Design review of a minibinder against a bacterial HEPN domain-containing protein

The target was a bacterial HEPN domain-containing protein.

Target sequence: MDKKHLLVHEWMTKAEHDLGLAELAITNKPEYKDLICFHCQQSAEKYLKAYLILLNIQFKKSHSLIYLLDLLAEKESVLDSLYETAEILEDYGVEVRYPGDWTQLTAEDIHEAYQAALKIKEFIKQKIN

Starting binder sequence: NEELERLQEGIRRTQRKIFVVIQKLIDLIEEIEDSGDDPTIPQVARLARLIKRLSKLIAELAQLIREYRAAQ

The predicted pose of the binder on its target:
Amino acid sequence: MDKKHLLVHEWMTKAEHDLGLAELAITNKPEYKDLICFHCQQSAEKYLKAYLILLNIQFKKSHSLIYLLDLLAEKESVLDSLYETAEILEDYGVEVRYPGDWTQLTAEDIHEAYQAALKIKEFIKQKIN
Amino acid sequence: NEELERLQEGIRRTQRKIFVVIQKLIDLIEEIEDSGDDPTIPQVARLARLIKRLSKLIAELAQLIREYRAAQ
């Protein structure tokens, strides 16, 4: 098994763990809204990075899903719907950390974030197999 | 009364998202100005996506306000 495919697998595993944590929290601690959204964003970020690594696309350290999609778009067609999905998550890696921010998140926000993360996961899994 | 509170929460949630998208538009416009060059193709595409997202959020806000008034 070559080193690239091991690295891709490790990134996908980390991405699945972030999504799994968010899913468990939705079921058991739905009041942890900021953390749920954060881990949804982290899952999507890691899935996208795994795919970029598979495609030999270099990327700098960044939490921006839009940046990662722009890199992917240089190599293949990227649907507007995937960009719209990424915009839902884009802010959750940063702005959700401050106490005032989490008091504004709703149950609808966390379900929207979770569904967005699932869409990115399914897109990447179909590409990587 | 629970319906009115849910609609008020939705209005505030949508207003928060509108504010965030406006801040992102301002930041991107400043990035383009600071470069001193014409906007790049990715920058133009992101402007268009943010404007489209803003339009959708404004439509959502308008819908929530209509529902709030109908529930009073």

All structures and outcomes below were computed, and none was confirmed by experiment.

The first mutant, Glu9Ile/Arg13Asp/Leu50Trp, was predicted to bind more weakly than the starting design. In the binder's first helix, Glu9 had rested against target Thr106, and Arg13 had formed salt bridges with target Glu108, Asp109 and Glu112. Leu50, in the second helix, had grazed target Glu87. The mutant could not be placed reliably on the target. An aspartate facing an acidic patch was a plausible cause, but the swaps could not be judged separately.

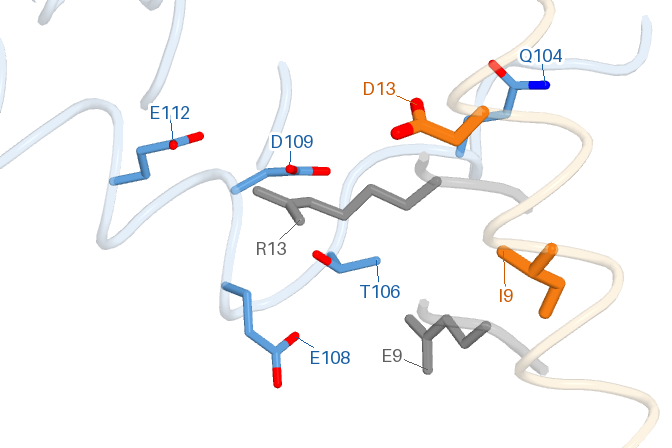
Arg13Asp and Glu9Ile near target Thr106, Glu108, Asp109 and Glu112, with old side chains in gray, new ones in orange and target residues in blue. These views use one predicted model apiece and draw its polar contacts as dashes; the discussion ignores those that don't recur across predictions.

Ala45Lys, in the second helix, left predicted binding about the same. Neither side chain kept a lasting contact with the target, so the added positive charge apparently found no partner. The starting design remained the current lead.

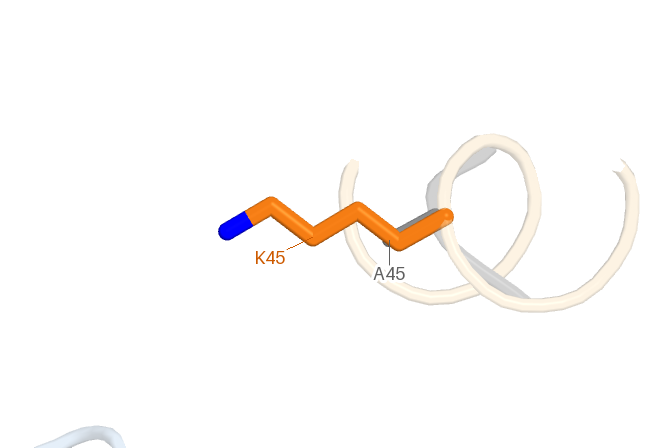
Ala45Lys, with no target residue close enough to be drawn.

Arg13Asn/Arg16Ile/Lys52Arg was expected to be a weaker binder and was dropped. Besides the salt bridges of Arg13, it gave up Arg16, a first-helix residue that had paired with target Asp109 and hydrogen-bonded to the backbone of target Gln104. Isoleucine could do neither. The second-helix swap kept the positive charge with which Lys52 had met target Glu84, but the modelled complex was too uncertain to show new contacts.

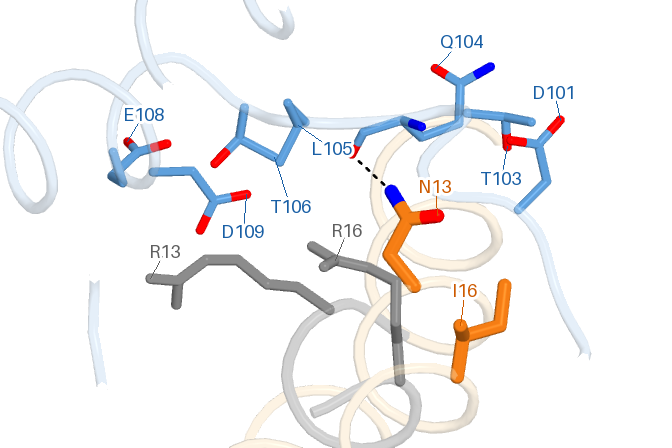
Arg13Asn and Arg16Ile beside target Gln104, Thr106, Glu108 and Asp109.

With Arg49Ile alone, the binder was predicted to bind more weakly. Arg49 had lain against target Tyr83 from the second helix, and no dependable pose emerged without it. A short, branched isoleucine may have lacked the reach to cover the ring, and it also removed a positive charge near an acidic surface. Arg49 stayed.

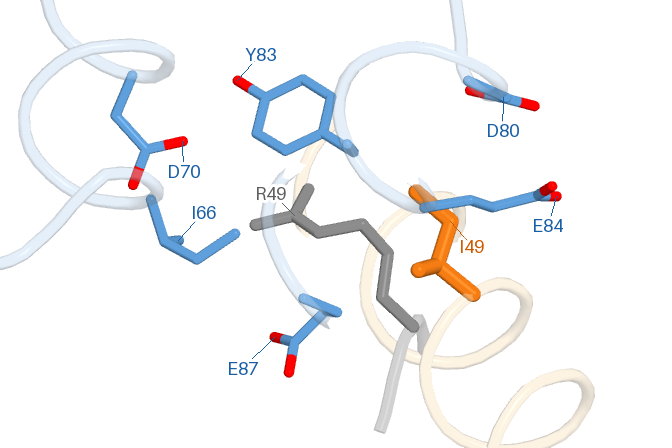
Arg49Ile with target Tyr83 and nearby Asp80, Glu84 and Glu87.

Glu9Gln/Arg13Lys/Arg16Asn was also expected to be a weaker binder. These first-helix positions had met the target from Gln104 to Glu112, and the mutant's placement was unclear. Lysine kept the charge at position 13, whereas asparagine could not replace the salt bridge from Arg16 to target Asp109. No single swap could be blamed, and none was kept.

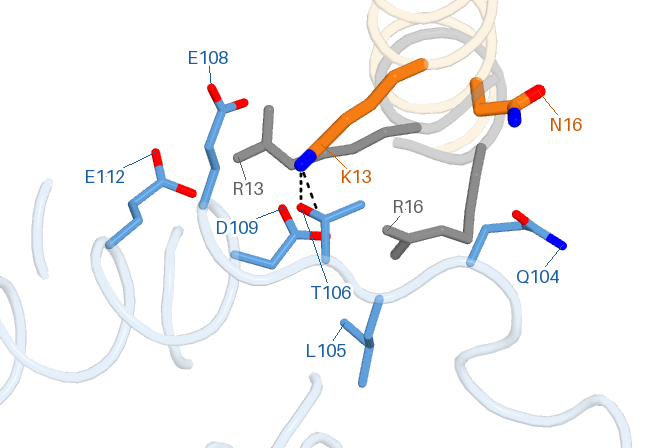
Arg13Lys and Arg16Asn near target Gln104, Thr106, Asp109 and Glu112.

For Arg13Phe/Arg46Gln, the prediction was again weaker binding, so the starting design stood. Arg46, in the second helix, had leaned on target Ile66 and formed a salt bridge with target Glu87. The mutant thus removed a charge pairing from each helix, which may explain why it found no well-defined position on the target.

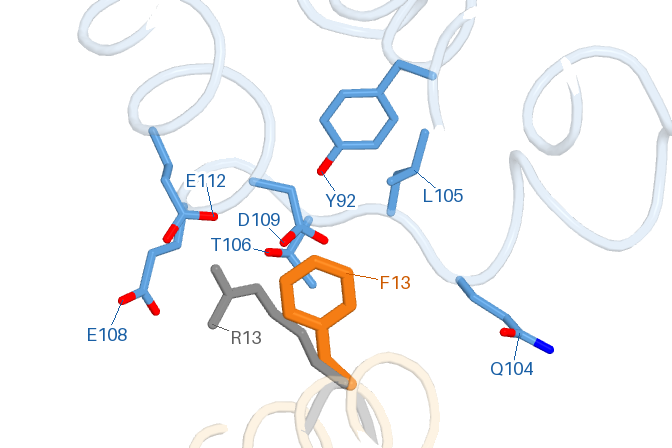
Arg13Phe, laid onto the earlier design's pose, near target Thr106, Glu108, Asp109 and Glu112.

Arg13Ser/Pro42Phe was predicted to bind more tightly and became the current lead. Ser13 replaced the arginine's salt bridges with a hydrogen bond to target Asp109, while binder Arg16 lost its bond to the backbone of target Gln104. In the second helix, Pro42 had only brushed target Asp70, and the larger Phe42 settled against it. Added contact surface and a compact hydrogen-bond donor could both have helped, but this mutant did not separate them.

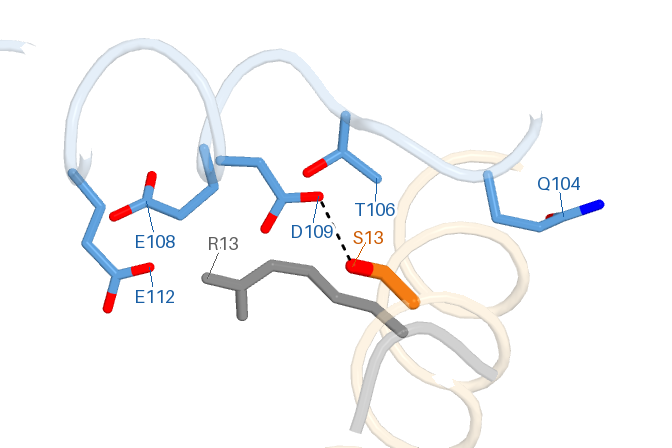
Arg13Ser with target Gln104, Thr106, Glu108, Asp109 and Glu112.

Arg12Gln made no appreciable difference to predicted binding and was not carried forward. Both side chains merely skimmed target Gln104 from the first helix, suggesting that the charge here mattered little. Binder Glu9 also lost its contact with target Thr106, at no evident cost.

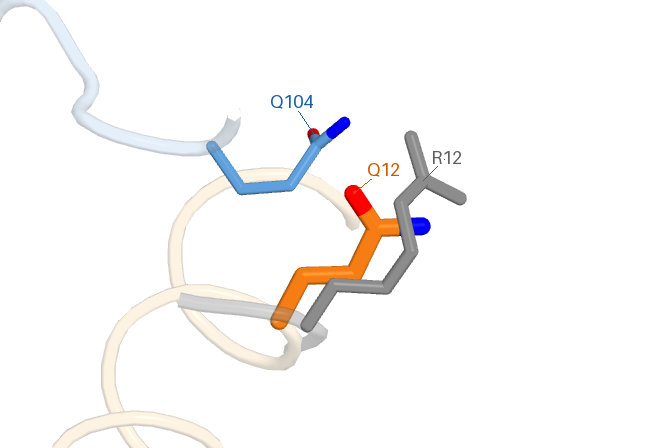
Arg12Gln beside target Gln104.

Val20Arg was expected to be a stronger binder and took over as the current lead. Val20, in the first helix, had scarcely reached target Asp91, whereas the arginine extended to lie against Trp102 in a target loop. A long side chain with a flat, positive tip suits an aromatic ring next to an acidic residue, which probably accounted for the gain.

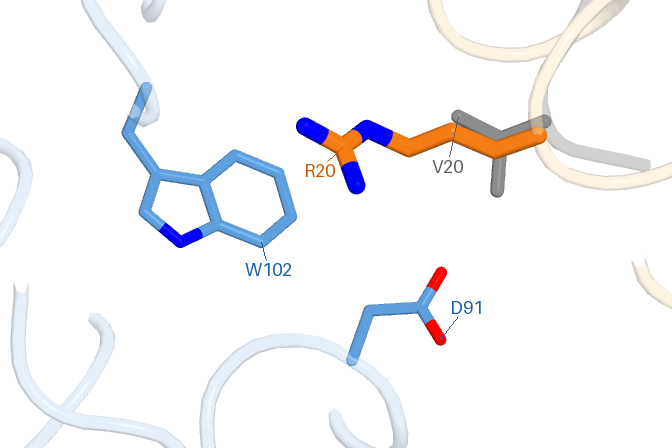
Val20Arg with target Asp91 and Trp102.

Arg16Tyr was predicted to bind more tightly still, and it too was kept. The swap traded a salt bridge with target Asp109 for contact between the tyrosine and target Gln104. Binder Ser13 also gained a hydrogen bond to the backbone of that glutamine. The broad ring seemed to fit this loop better than arginine had, and may have helped seat the neighbouring serine.

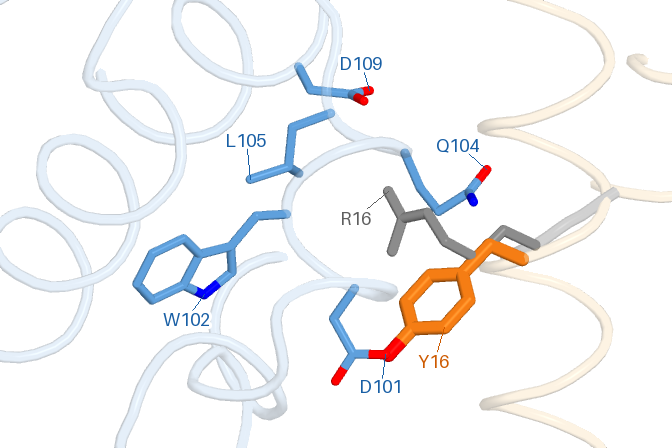
Arg16Tyr among target Trp102, Gln104, Leu105 and Asp109.

Tyr16Ser/Lys24Glu/Arg46His was expected to be a far weaker binder than the current lead and was discarded. It removed the ring resting on target Gln104 and the arginine engaging target Ile66 and Glu87. It also reversed the charge of Lys24, which had bridged from the first helix to target Glu87 and Asp91. No trustworthy pose remained. Repulsion was a likely contributor, though its share could not be isolated.

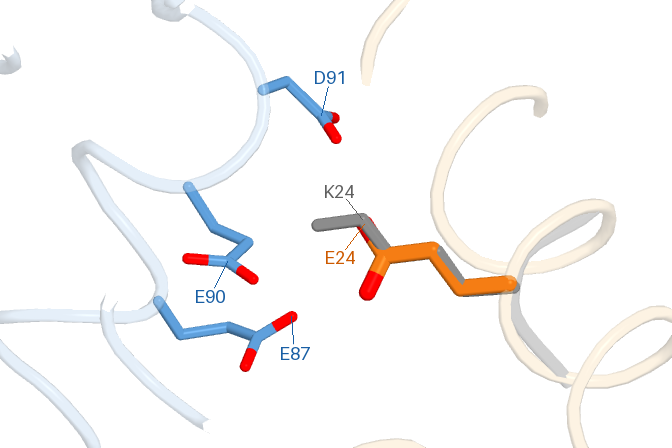
Lys24Glu, laid onto the earlier design's pose, near target Glu87, Glu90 and Asp91.

Ser13Arg, which restored the starting residue, was predicted to bind more weakly. The arginine formed a salt bridge with target Asp109, hydrogen-bonded to target Tyr92 and lay against target Leu105 and Thr106. However, the serine's bond to the backbone of target Gln104 disappeared, as did the contact of binder Tyr16 with that residue. The larger side chain probably disturbed the fit against the loop by more than its own contacts repaid. Ser13 was retained.

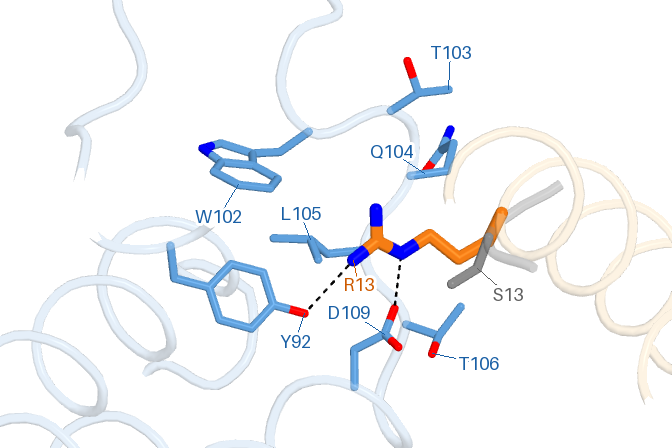
Ser13Arg with target Tyr92, Gln104, Leu105, Thr106 and Asp109.

Leu50Asp was predicted to bind far more weakly and was set aside. Leucine had made only light contact with target Glu87, but aspartate put a negative charge beside that carboxylate, and the salt bridge from binder Arg46 to Glu87 was lost. Repulsion at this marginal contact appeared to disrupt a neighbouring interaction as well.

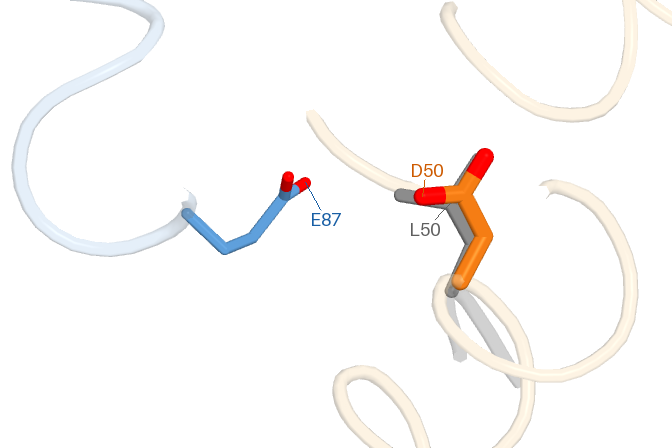
Leu50Asp beside target Glu87.

Val21Thr/Ile29Ala/Lys52Arg was expected to be a stronger binder and became the current lead. First-helix positions 21 and 29 had no persistent target contact before or after. Arg52 kept the lysine's salt bridge to target Glu84 and added one to Asp80, while binder Phe42 gained contact with target Ala73. Arginine's broad charged group is suited to spanning carboxylates on adjacent helical turns. Still, the swap was never tested alone and had appeared in an earlier, unfavorable combination, so indirect effects of the other two remained possible.

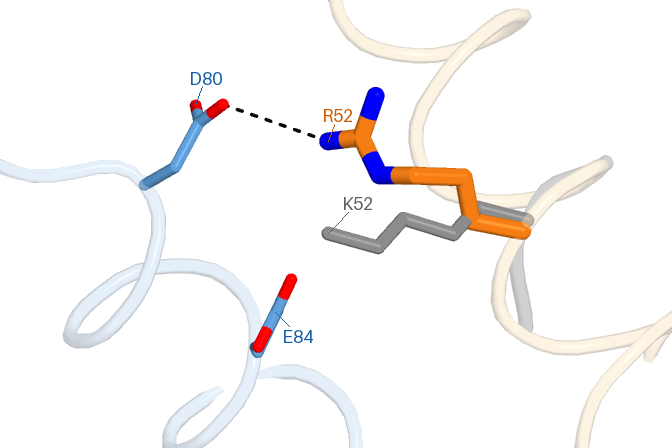
Lys52Arg with target Asp80 and Glu84.

With Arg53Glu, the design was predicted to bind far more weakly, and the swap was rejected. Arg53, in the second helix, had only grazed target Glu87 and Ile88, and the glutamate held no stable contact. Binder Lys56 lost its salt bridge to target Glu84, although binder Glu9 regained contact with target Thr106. Direct contacts hardly explained so large a change, and charge reversal opposite an acidic helix was the likelier reason.

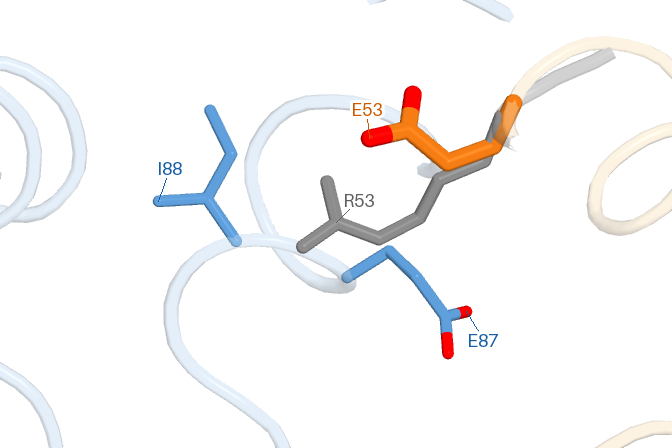
Arg53Glu near target Glu87 and Ile88.

Arg12Gln/Phe19Leu was predicted to bind about as tightly as the current lead, which stayed unchanged. Position 12 again only skimmed target Gln104, and position 19, also in the first helix, made no regular target contact with either side chain. Both appeared peripheral to the interface.

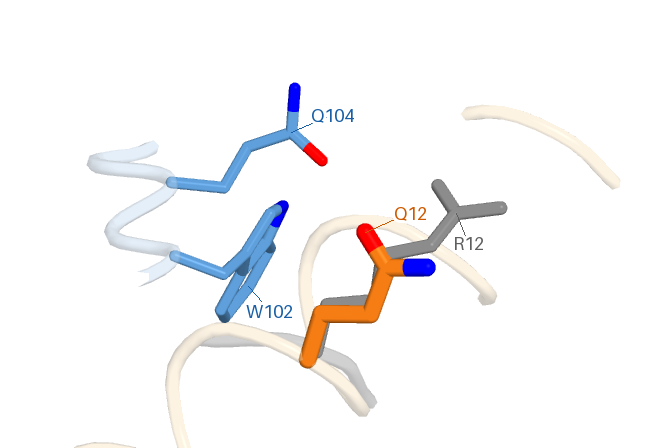
Arg12Gln near target Trp102 and Gln104.

Lys24Ala was expected to be a weaker binder and was not kept. Alanine lost the lysine's salt bridges to target Glu87 and Asp91, and the bridge from binder Lys56 to target Glu84 went too. Since this lone swap introduced no negative charge, it suggested that the lysine itself contributed to predicted binding.

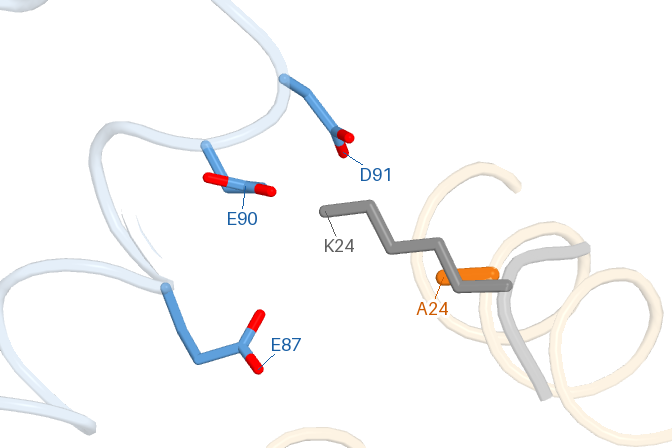
Lys24Ala with target Glu87, Glu90 and Asp91.

The best design overall carried Arg13Ser/Arg16Tyr/Val20Arg/Val21Thr/Ile29Ala/Pro42Phe/Lys52Arg. It was predicted to bind far more tightly than the starting design, with a confidently modelled interface.

Final binder sequence: NEELERLQEGIRSTQYKIFRTIQKLIDLAEEIEDSGDDPTIFQVARLARLIRRLSKLIAELAQLIREYRAAQ

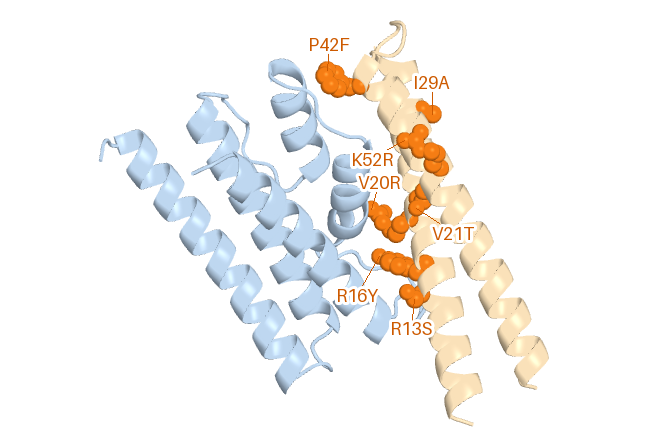
The whole final complex, with the target in pale blue, the binder in pale orange and side chains that differ from the start as orange spheres.

Against the target's acidic helices, the predictions favored long, positively charged side chains. In the final model, binder Lys17 paired with target Asp109 and Glu112, Arg20 with Asp91, Lys24 with Glu87 and Asp91, Arg46 with Glu87, Arg52 with Asp80 and Glu84, and Lys56 with Glu84. Binder Arg49 lay against target Tyr83. Single swaps supported Arg20, Lys24, Arg49 and the neighbouring Arg53, while the others rested on modelled contacts or combined swaps.

At the target's loop, the predictions favored shape and hydrogen bonding over more charge. Binder position 13 did best with a small serine, bonded to target Asp109 and the Gln104 backbone. Position 16 did best with an aromatic tyrosine, which in the final model rested on target Trp102 and Thr103. Elsewhere, binder Phe42 covered target Asp70, Ala73 and Glu74, though its benefit was never isolated, and uncharged Leu50 sat against target Glu87.

The predictions argued most strongly against acidic residues at binder positions 50 and 53, even though the original contacts there were faint. They also disfavored shortening Lys24 or Arg49 to a nonpolar residue, and returning arginine to position 13 beside Tyr16. The swaps tried at positions 12, 19 and 45 offered no predicted gain.